The binder covers a mostly helical surface of serine acetyltransferase from Enterococcus, where leucines, isoleucines and aromatic rings lie among lysines. It is a minibinder of 65 residues in three helices.

Target sequence: MSQELKSTKLLRTGLKLKKKQIPLIPSIIQKFLRLYYGFEVIISQDMSLGENVKFAHNGLGTVINQKVKIGSNVKIYQNVTVGRNKRTVNGELMKDGAPTIEDGVVIFSGAVVVGDISIGKNSVIGANTVVTQSIPANSIVYPSKVYVGKKDEKVEY

Starting binder sequence: GLSVEEHFELILEAYENASPEEALRIAYRNFMAIGALVREGSRDGYEDVMGAARFVRREYREKFN

Structure prediction before any mutation:
């Protein structure tokens, strides 16, 4: 049985209405998600959402691109960005596709997952980790190391 | 009473299962209920939902009146 939070249920309803091409209502749901939960998601035909998905804190501070595909039994903590990677190549703006988040993945708070990449089944993305490459199944991705040095006393902010 | 989310679920169910005429009536009622629920807490949310209610009423008049 699904134990999905109110924001996930509302998102799922909006996606179903969008796929039925019902005008107006999906955009209103999208605004409600942002206004009431701080959950920024663009409801589109290209998005998919599996069963038993949890957006911690009802998606507070989380941003999901309209082309993201999310499998089943996924948990995404607050303040996570899952989006497309933009690049300039030879002066032209290029956009990658959006990530696929496979079944059983957990993404901890503050992580940024961008690009035409896949996060393999049952993998864990650590807090505040930036992921721009595909991750094999059953992986743990650790955040970057912190380097601490003394501030140059001549520099002012 | 029902939550905002449950009211939206009833609208979805109507578009899936009821006649087009009945779906518009159900959608109108549920948008009005959502408006009542959000009126004191979100002016923008209230105005958006009232706009949706008006849209559904116009669709009903044009197609079934």

All structures and changes in binding here are computed, not measured. Each trial mutates the parent sequence, meaning the best design so far.

## Trial 1: G45L/G51R

Q: In binder helix 3, G45 only grazes target F32 and L35, and G51 makes no steady contact. Does G45L/G51R gain or lose affinity?

A: It gains a great deal of predicted affinity and becomes the parent sequence. L45 rests against target K31, F32 and Y36, while R51 just brushes L24. Contacts shift elsewhere, with binder F8, I34 and V49 leaving target F32. Leucine plausibly fills space that glycine left empty, though neither mutation is tested alone.

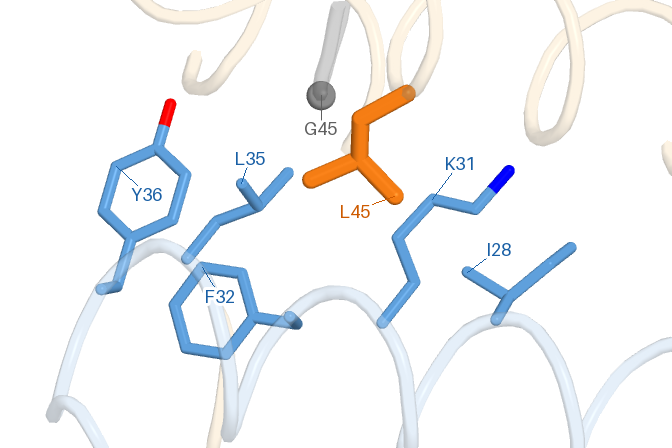
G45L is shown with target I28, K31, F32, L35 and Y36, with the old side chain gray, the new one orange and target residues blue. In every panel, a dashed line is a polar contact in that particular model; only those that persist from model to model count as bonds in the text.

## Trial 2: F8S

Q: F8, in binder helix 1, nestles among target L10, I25, I28 and I29. After F8S, does the binder attach better?

A: No, it is predicted to attach far less well. No reliable pose emerges, probably because small, polar serine cannot fill this hydrophobic patch.

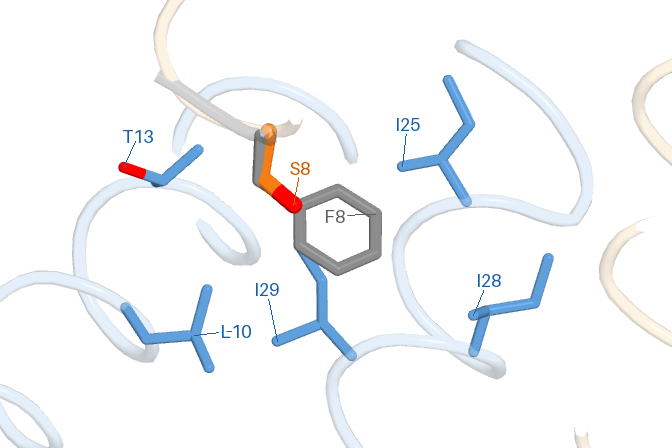
F8S is shown with target L10, T13, I25, I28 and I29.

## Trial 3: F55L

Q: F55, in binder helix 3, lies against target P23 and L24. How does F55L compare with the parent sequence?

A: It falls short in predicted affinity. L55 keeps target L24 but loses P23, while binder V49 picks up I28. Aromatic rings stack well on proline, which may explain the cost in this parent sequence.

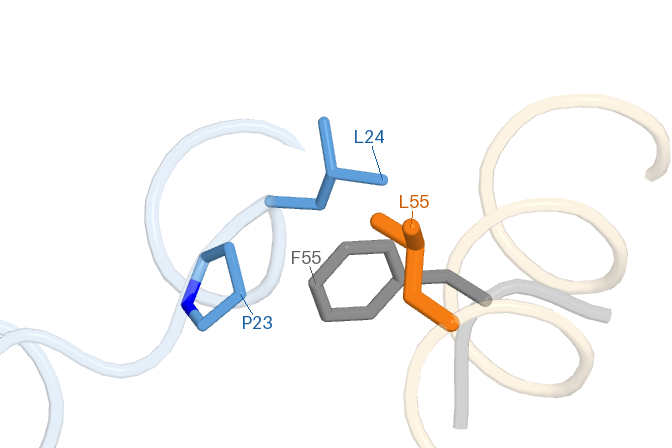
F55L is shown beside target P23 and L24.

## Trial 4: L12H

Q: L12, in binder helix 1, touches target T13, K16 and L17. Does L12H retain, exceed or fall short of the parent sequence's binding?

A: Its modelled binding falls far short. H12 touches the same residues, and binder E16 even gains a salt bridge to target K20. The contacts alone do not explain the loss, but polar histidine may tolerate burial poorly here.

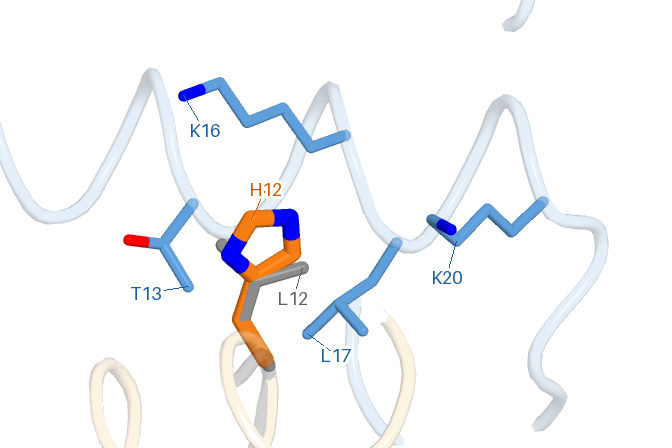
L12H is shown with target T13, K16, L17 and K20.

## Trial 5: F8Y/S42I

Q: Binder F8 occupies the hydrophobic patch around target I25, and loop residue S42 skims target L35 and Y36. Does F8Y/S42I gain or lose affinity?

A: It loses heavily in predicted affinity and cannot be placed with confidence. Burying tyrosine's hydroxyl among nonpolar side chains is a likely cost, although S42I could contribute.

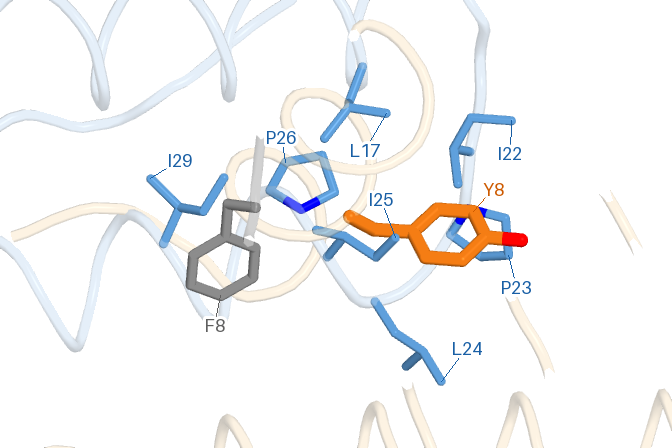
F8Y, laid onto the parent sequence's pose, is shown near target L17, I22, I25 and I29.

## Trial 6: V4A/E5R

Q: In binder helix 1, V4 touches target F32, while E5 contacts L10 and F32 and hydrogen-bonds to Y37. Does V4A/E5R attach better?

A: No, its computed binding is much weaker, and its pose is uncertain. Alanine offers less packing surface, and arginine brings positive charge toward a lysine-rich helix. Either could be responsible.

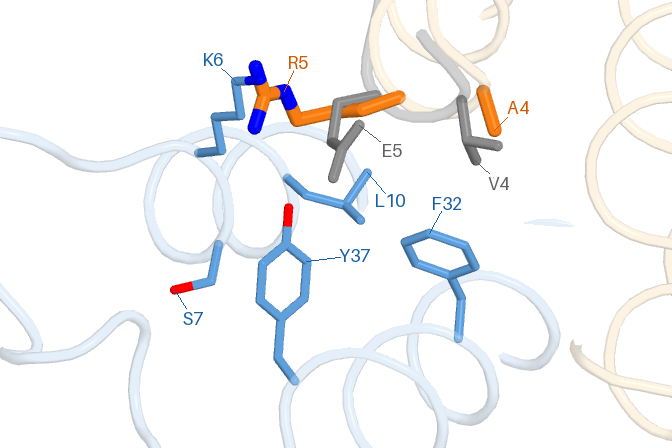
V4A/E5R, laid onto the parent sequence's pose, is shown with target K6, S7, L10, F32 and Y37.

## Trial 7: E5R/D44E

Q: Binder E5 hydrogen-bonds to target Y37, and D44, in helix 3, forms a salt bridge with target K31. How does E5R/D44E compare with the parent sequence?

A: It falls far below in predicted affinity. E44 keeps the salt bridge, whereas R5 leaves target Y37 and lies against K6, K9 and L10. Repulsion from K9 is a plausible cause, consistent with the previous trial, though E5R is never isolated.

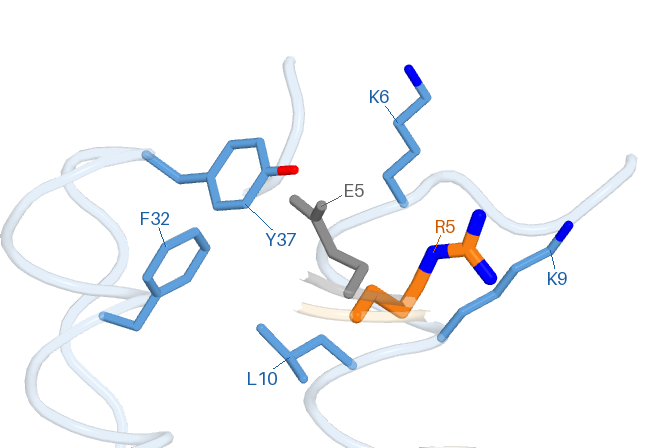
E5R is shown with target K6, K9, L10, F32 and Y37.

## Trial 8: F31L

Q: F31, in binder helix 2, leans on target I25. Does F31L retain, exceed or fall short of the parent sequence's binding?

A: It exceeds it in the prediction, and F31L is carried forward. L31 still meets target I25, while binder L45 gains target L35 and binder V49 gains target I28. The smaller side chain may let helix 3 settle closer.

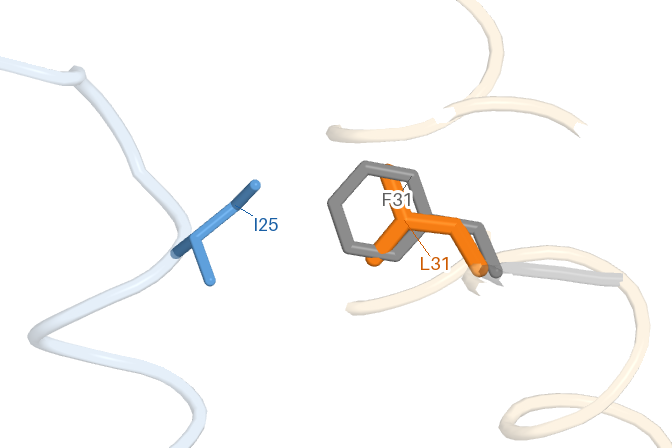
F31L is shown beside target I25.

## Trial 9: V4I/E13Y

Q: Binder V4 touches target F32, while E13, also in helix 1, has no lasting contact. Does V4I/E13Y gain or lose affinity?

A: Neither; predicted affinity is about the same, and the parent sequence stays. I4 still meets target F32, binder V38 loses it, and Y13 finds no partner, so the added bulk seems to offer little.

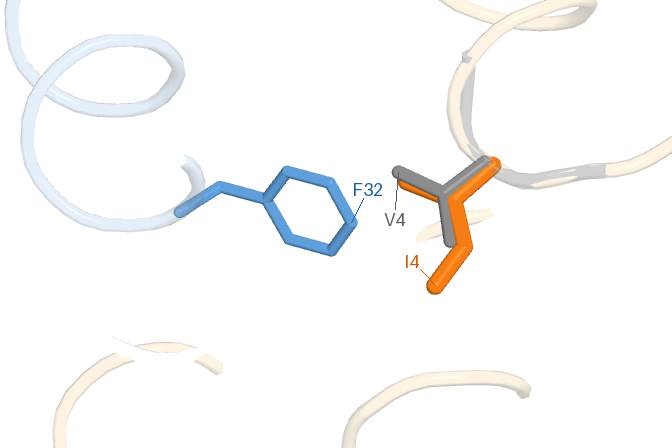
V4I is shown beside target F32.

## Trial 10: L45V

Q: Binder L45 spans target K31, F32, L35 and Y36. After L45V, does the binder attach better?

A: No, it is expected to attach about as before. V45 keeps only target K31, but binder S42 now rests on Y36, perhaps offsetting some lost packing.

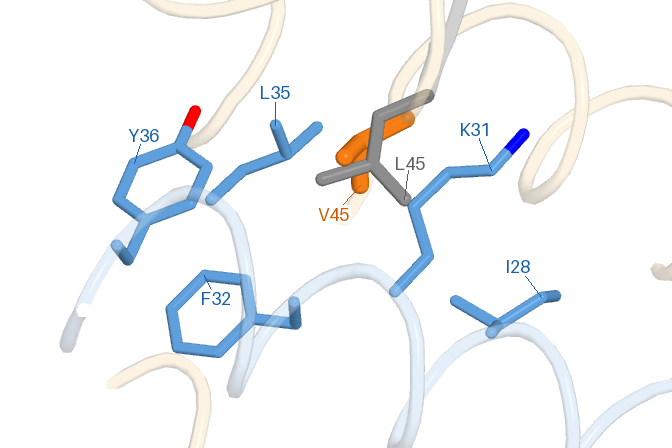
L45V is shown with target I28, K31, F32, L35 and Y36.

## Trial 11: V38I

Q: V38, in binder helix 2, contacts target F32. How does V38I compare with the parent sequence?

A: It matches closely in computed affinity. I38 only grazes target F32 and Y36. Binder L45 gains target I28 while binder D44 loses its salt bridge, changes that may cancel.

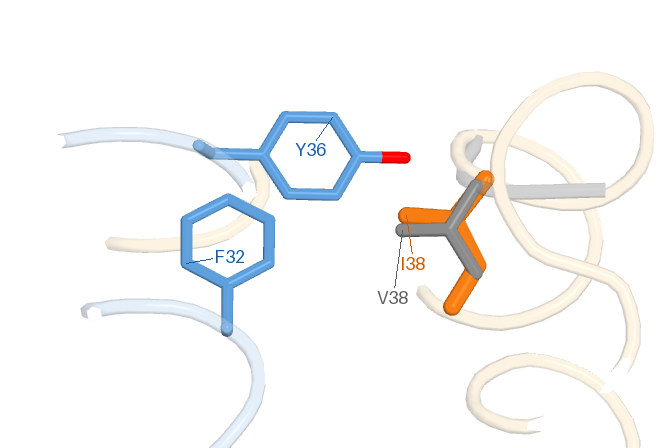
V38I is shown beside target F32 and Y36.

## Trial 12: E5V/F55Q

Q: Binder E5 contacts target F32 and hydrogen-bonds to Y37, while binder F55 covers P23 and L24. Does E5V/F55Q retain, exceed or fall short of the parent sequence's binding?

A: It is predicted to retain it. V5 meets target L10, and Q55 keeps only L24. Neither the hydrogen bond nor the ring appears essential here, though one mutation could be compensating for the other.

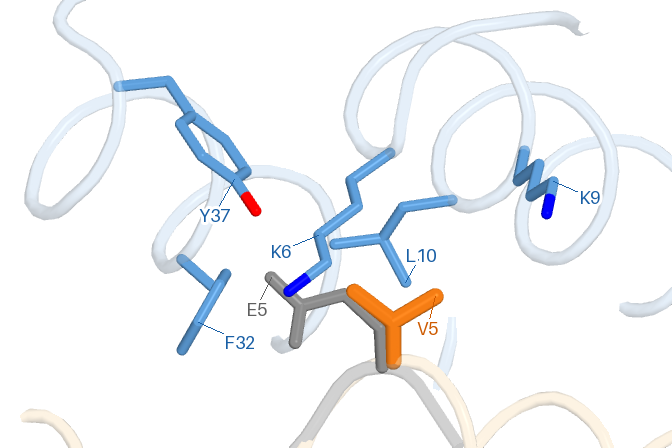
E5V is shown with target K6, K9, L10, F32 and Y37.

## Trial 13: F8L

Q: Binder F8 contacts target L10, I25, I28 and I29. Does F8L gain or lose affinity?

A: Neither; modelled affinity hardly moves. L8 reaches only target L10 and I29. Alongside the serine and tyrosine variants, this suggests that nonpolar bulk matters more than aromaticity.

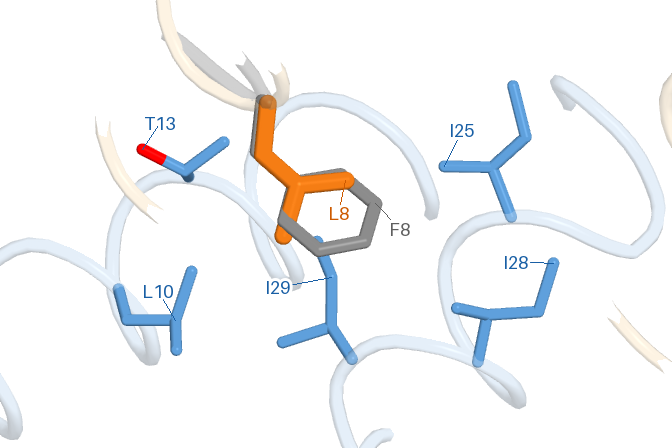
F8L is shown with target L10, T13, I25, I28 and I29.

## Trial 14: D44A/L45F

Q: Binder D44 pairs with target K31, and L45 lies across target K31, F32, L35 and Y36. Does D44A/L45F attach better?

A: No, predicted binding is much as before. A44 gives up the salt bridge, while F45 keeps leucine's contacts and adds target I28. The effects may balance, or both may be small.

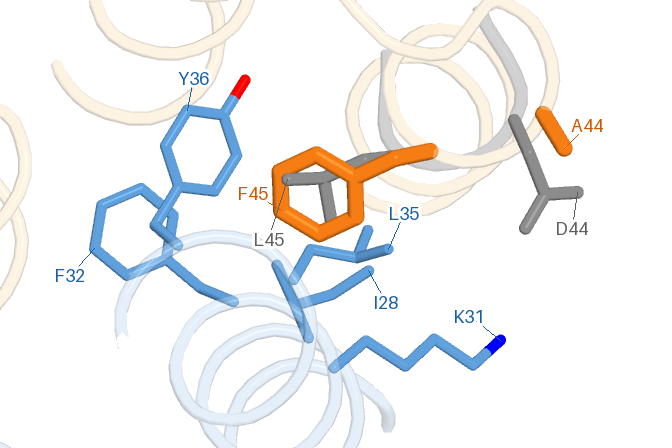
D44A/L45F is shown with target I28, K31, F32, L35 and Y36.

## Trial 15: E5Y/L12H

Q: Binder E5 meets target F32 and Y37, and binder L12 meets T13, K16 and L17. How does E5Y/L12H compare with the parent sequence?

A: It falls short in predicted affinity. Y5 shifts to target K9 and L10, losing the hydrogen bond, while H12 keeps leucine's neighbours. Histidine is the likelier cause, since L12H alone is unfavorable in trial 4.

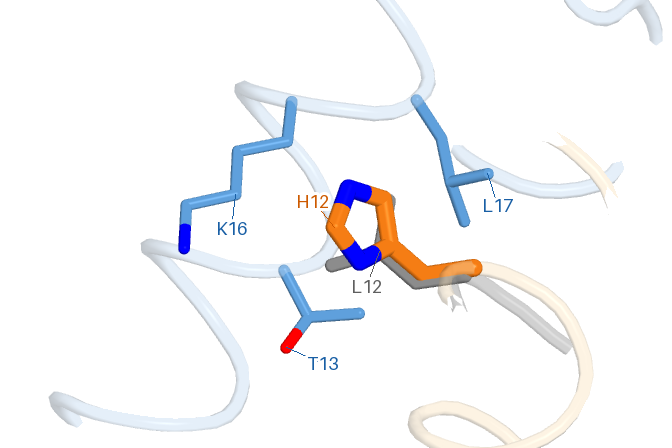
L12H is shown with target T13, K16 and L17.

## Trial 16: L45I

Q: Binder L45 sits against target K31, F32, L35 and Y36. Does L45I retain, exceed or fall short of the parent sequence's binding?

A: It is expected to retain it. I45 touches the same residues, suggesting that this spot accepts several hydrophobic shapes.

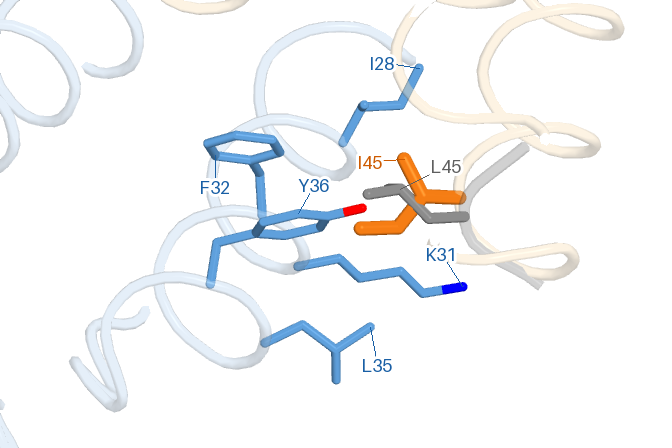
L45I is shown with target I28, K31, F32, L35 and Y36.

## What the target wants

The best design carries F31L/G45L/G51R and is predicted to bind far better than the start.

Final binder sequence: GLSVEEHFELILEAYENASPEEALRIAYRNLMAIGALVREGSRDLYEDVMRAARFVRREYREKFN

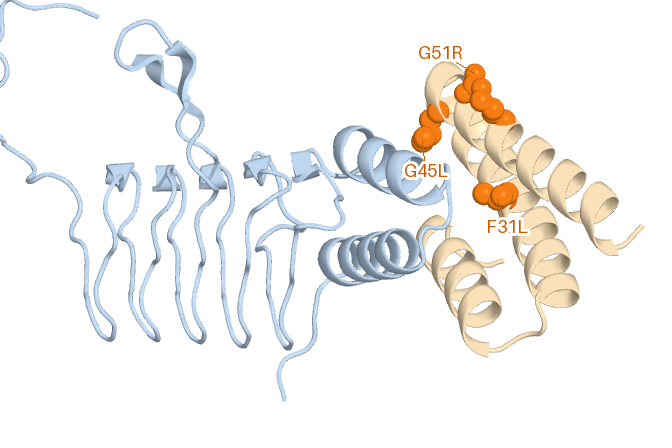
The whole final complex is shown with the target pale blue, the binder pale orange and the side chains of F31L/G45L/G51R as orange spheres.

The predictions favor a hydrophobic face built from all three binder helices. Position 8 suits phenylalanine or leucine against target L10 and I29, position 12 suits leucine beside target L17, and position 31 prefers leucine to phenylalanine on target I25. At position 45, near target K31 and F32, leucine, isoleucine and valine serve about equally, as does phenylalanine paired with D44A. All of these are tested with binder R51 present.

Around that face, the best design keeps F55 on target P23 and L24, E5 on target Y37, and D44 and D48 on target K31, although F55, E5 and D44 can be replaced in some combinations. The predictions disfavor polar groups at binder positions 8 and 12, leucine at 55, and variants that put arginine at 5, beside the target's lysines.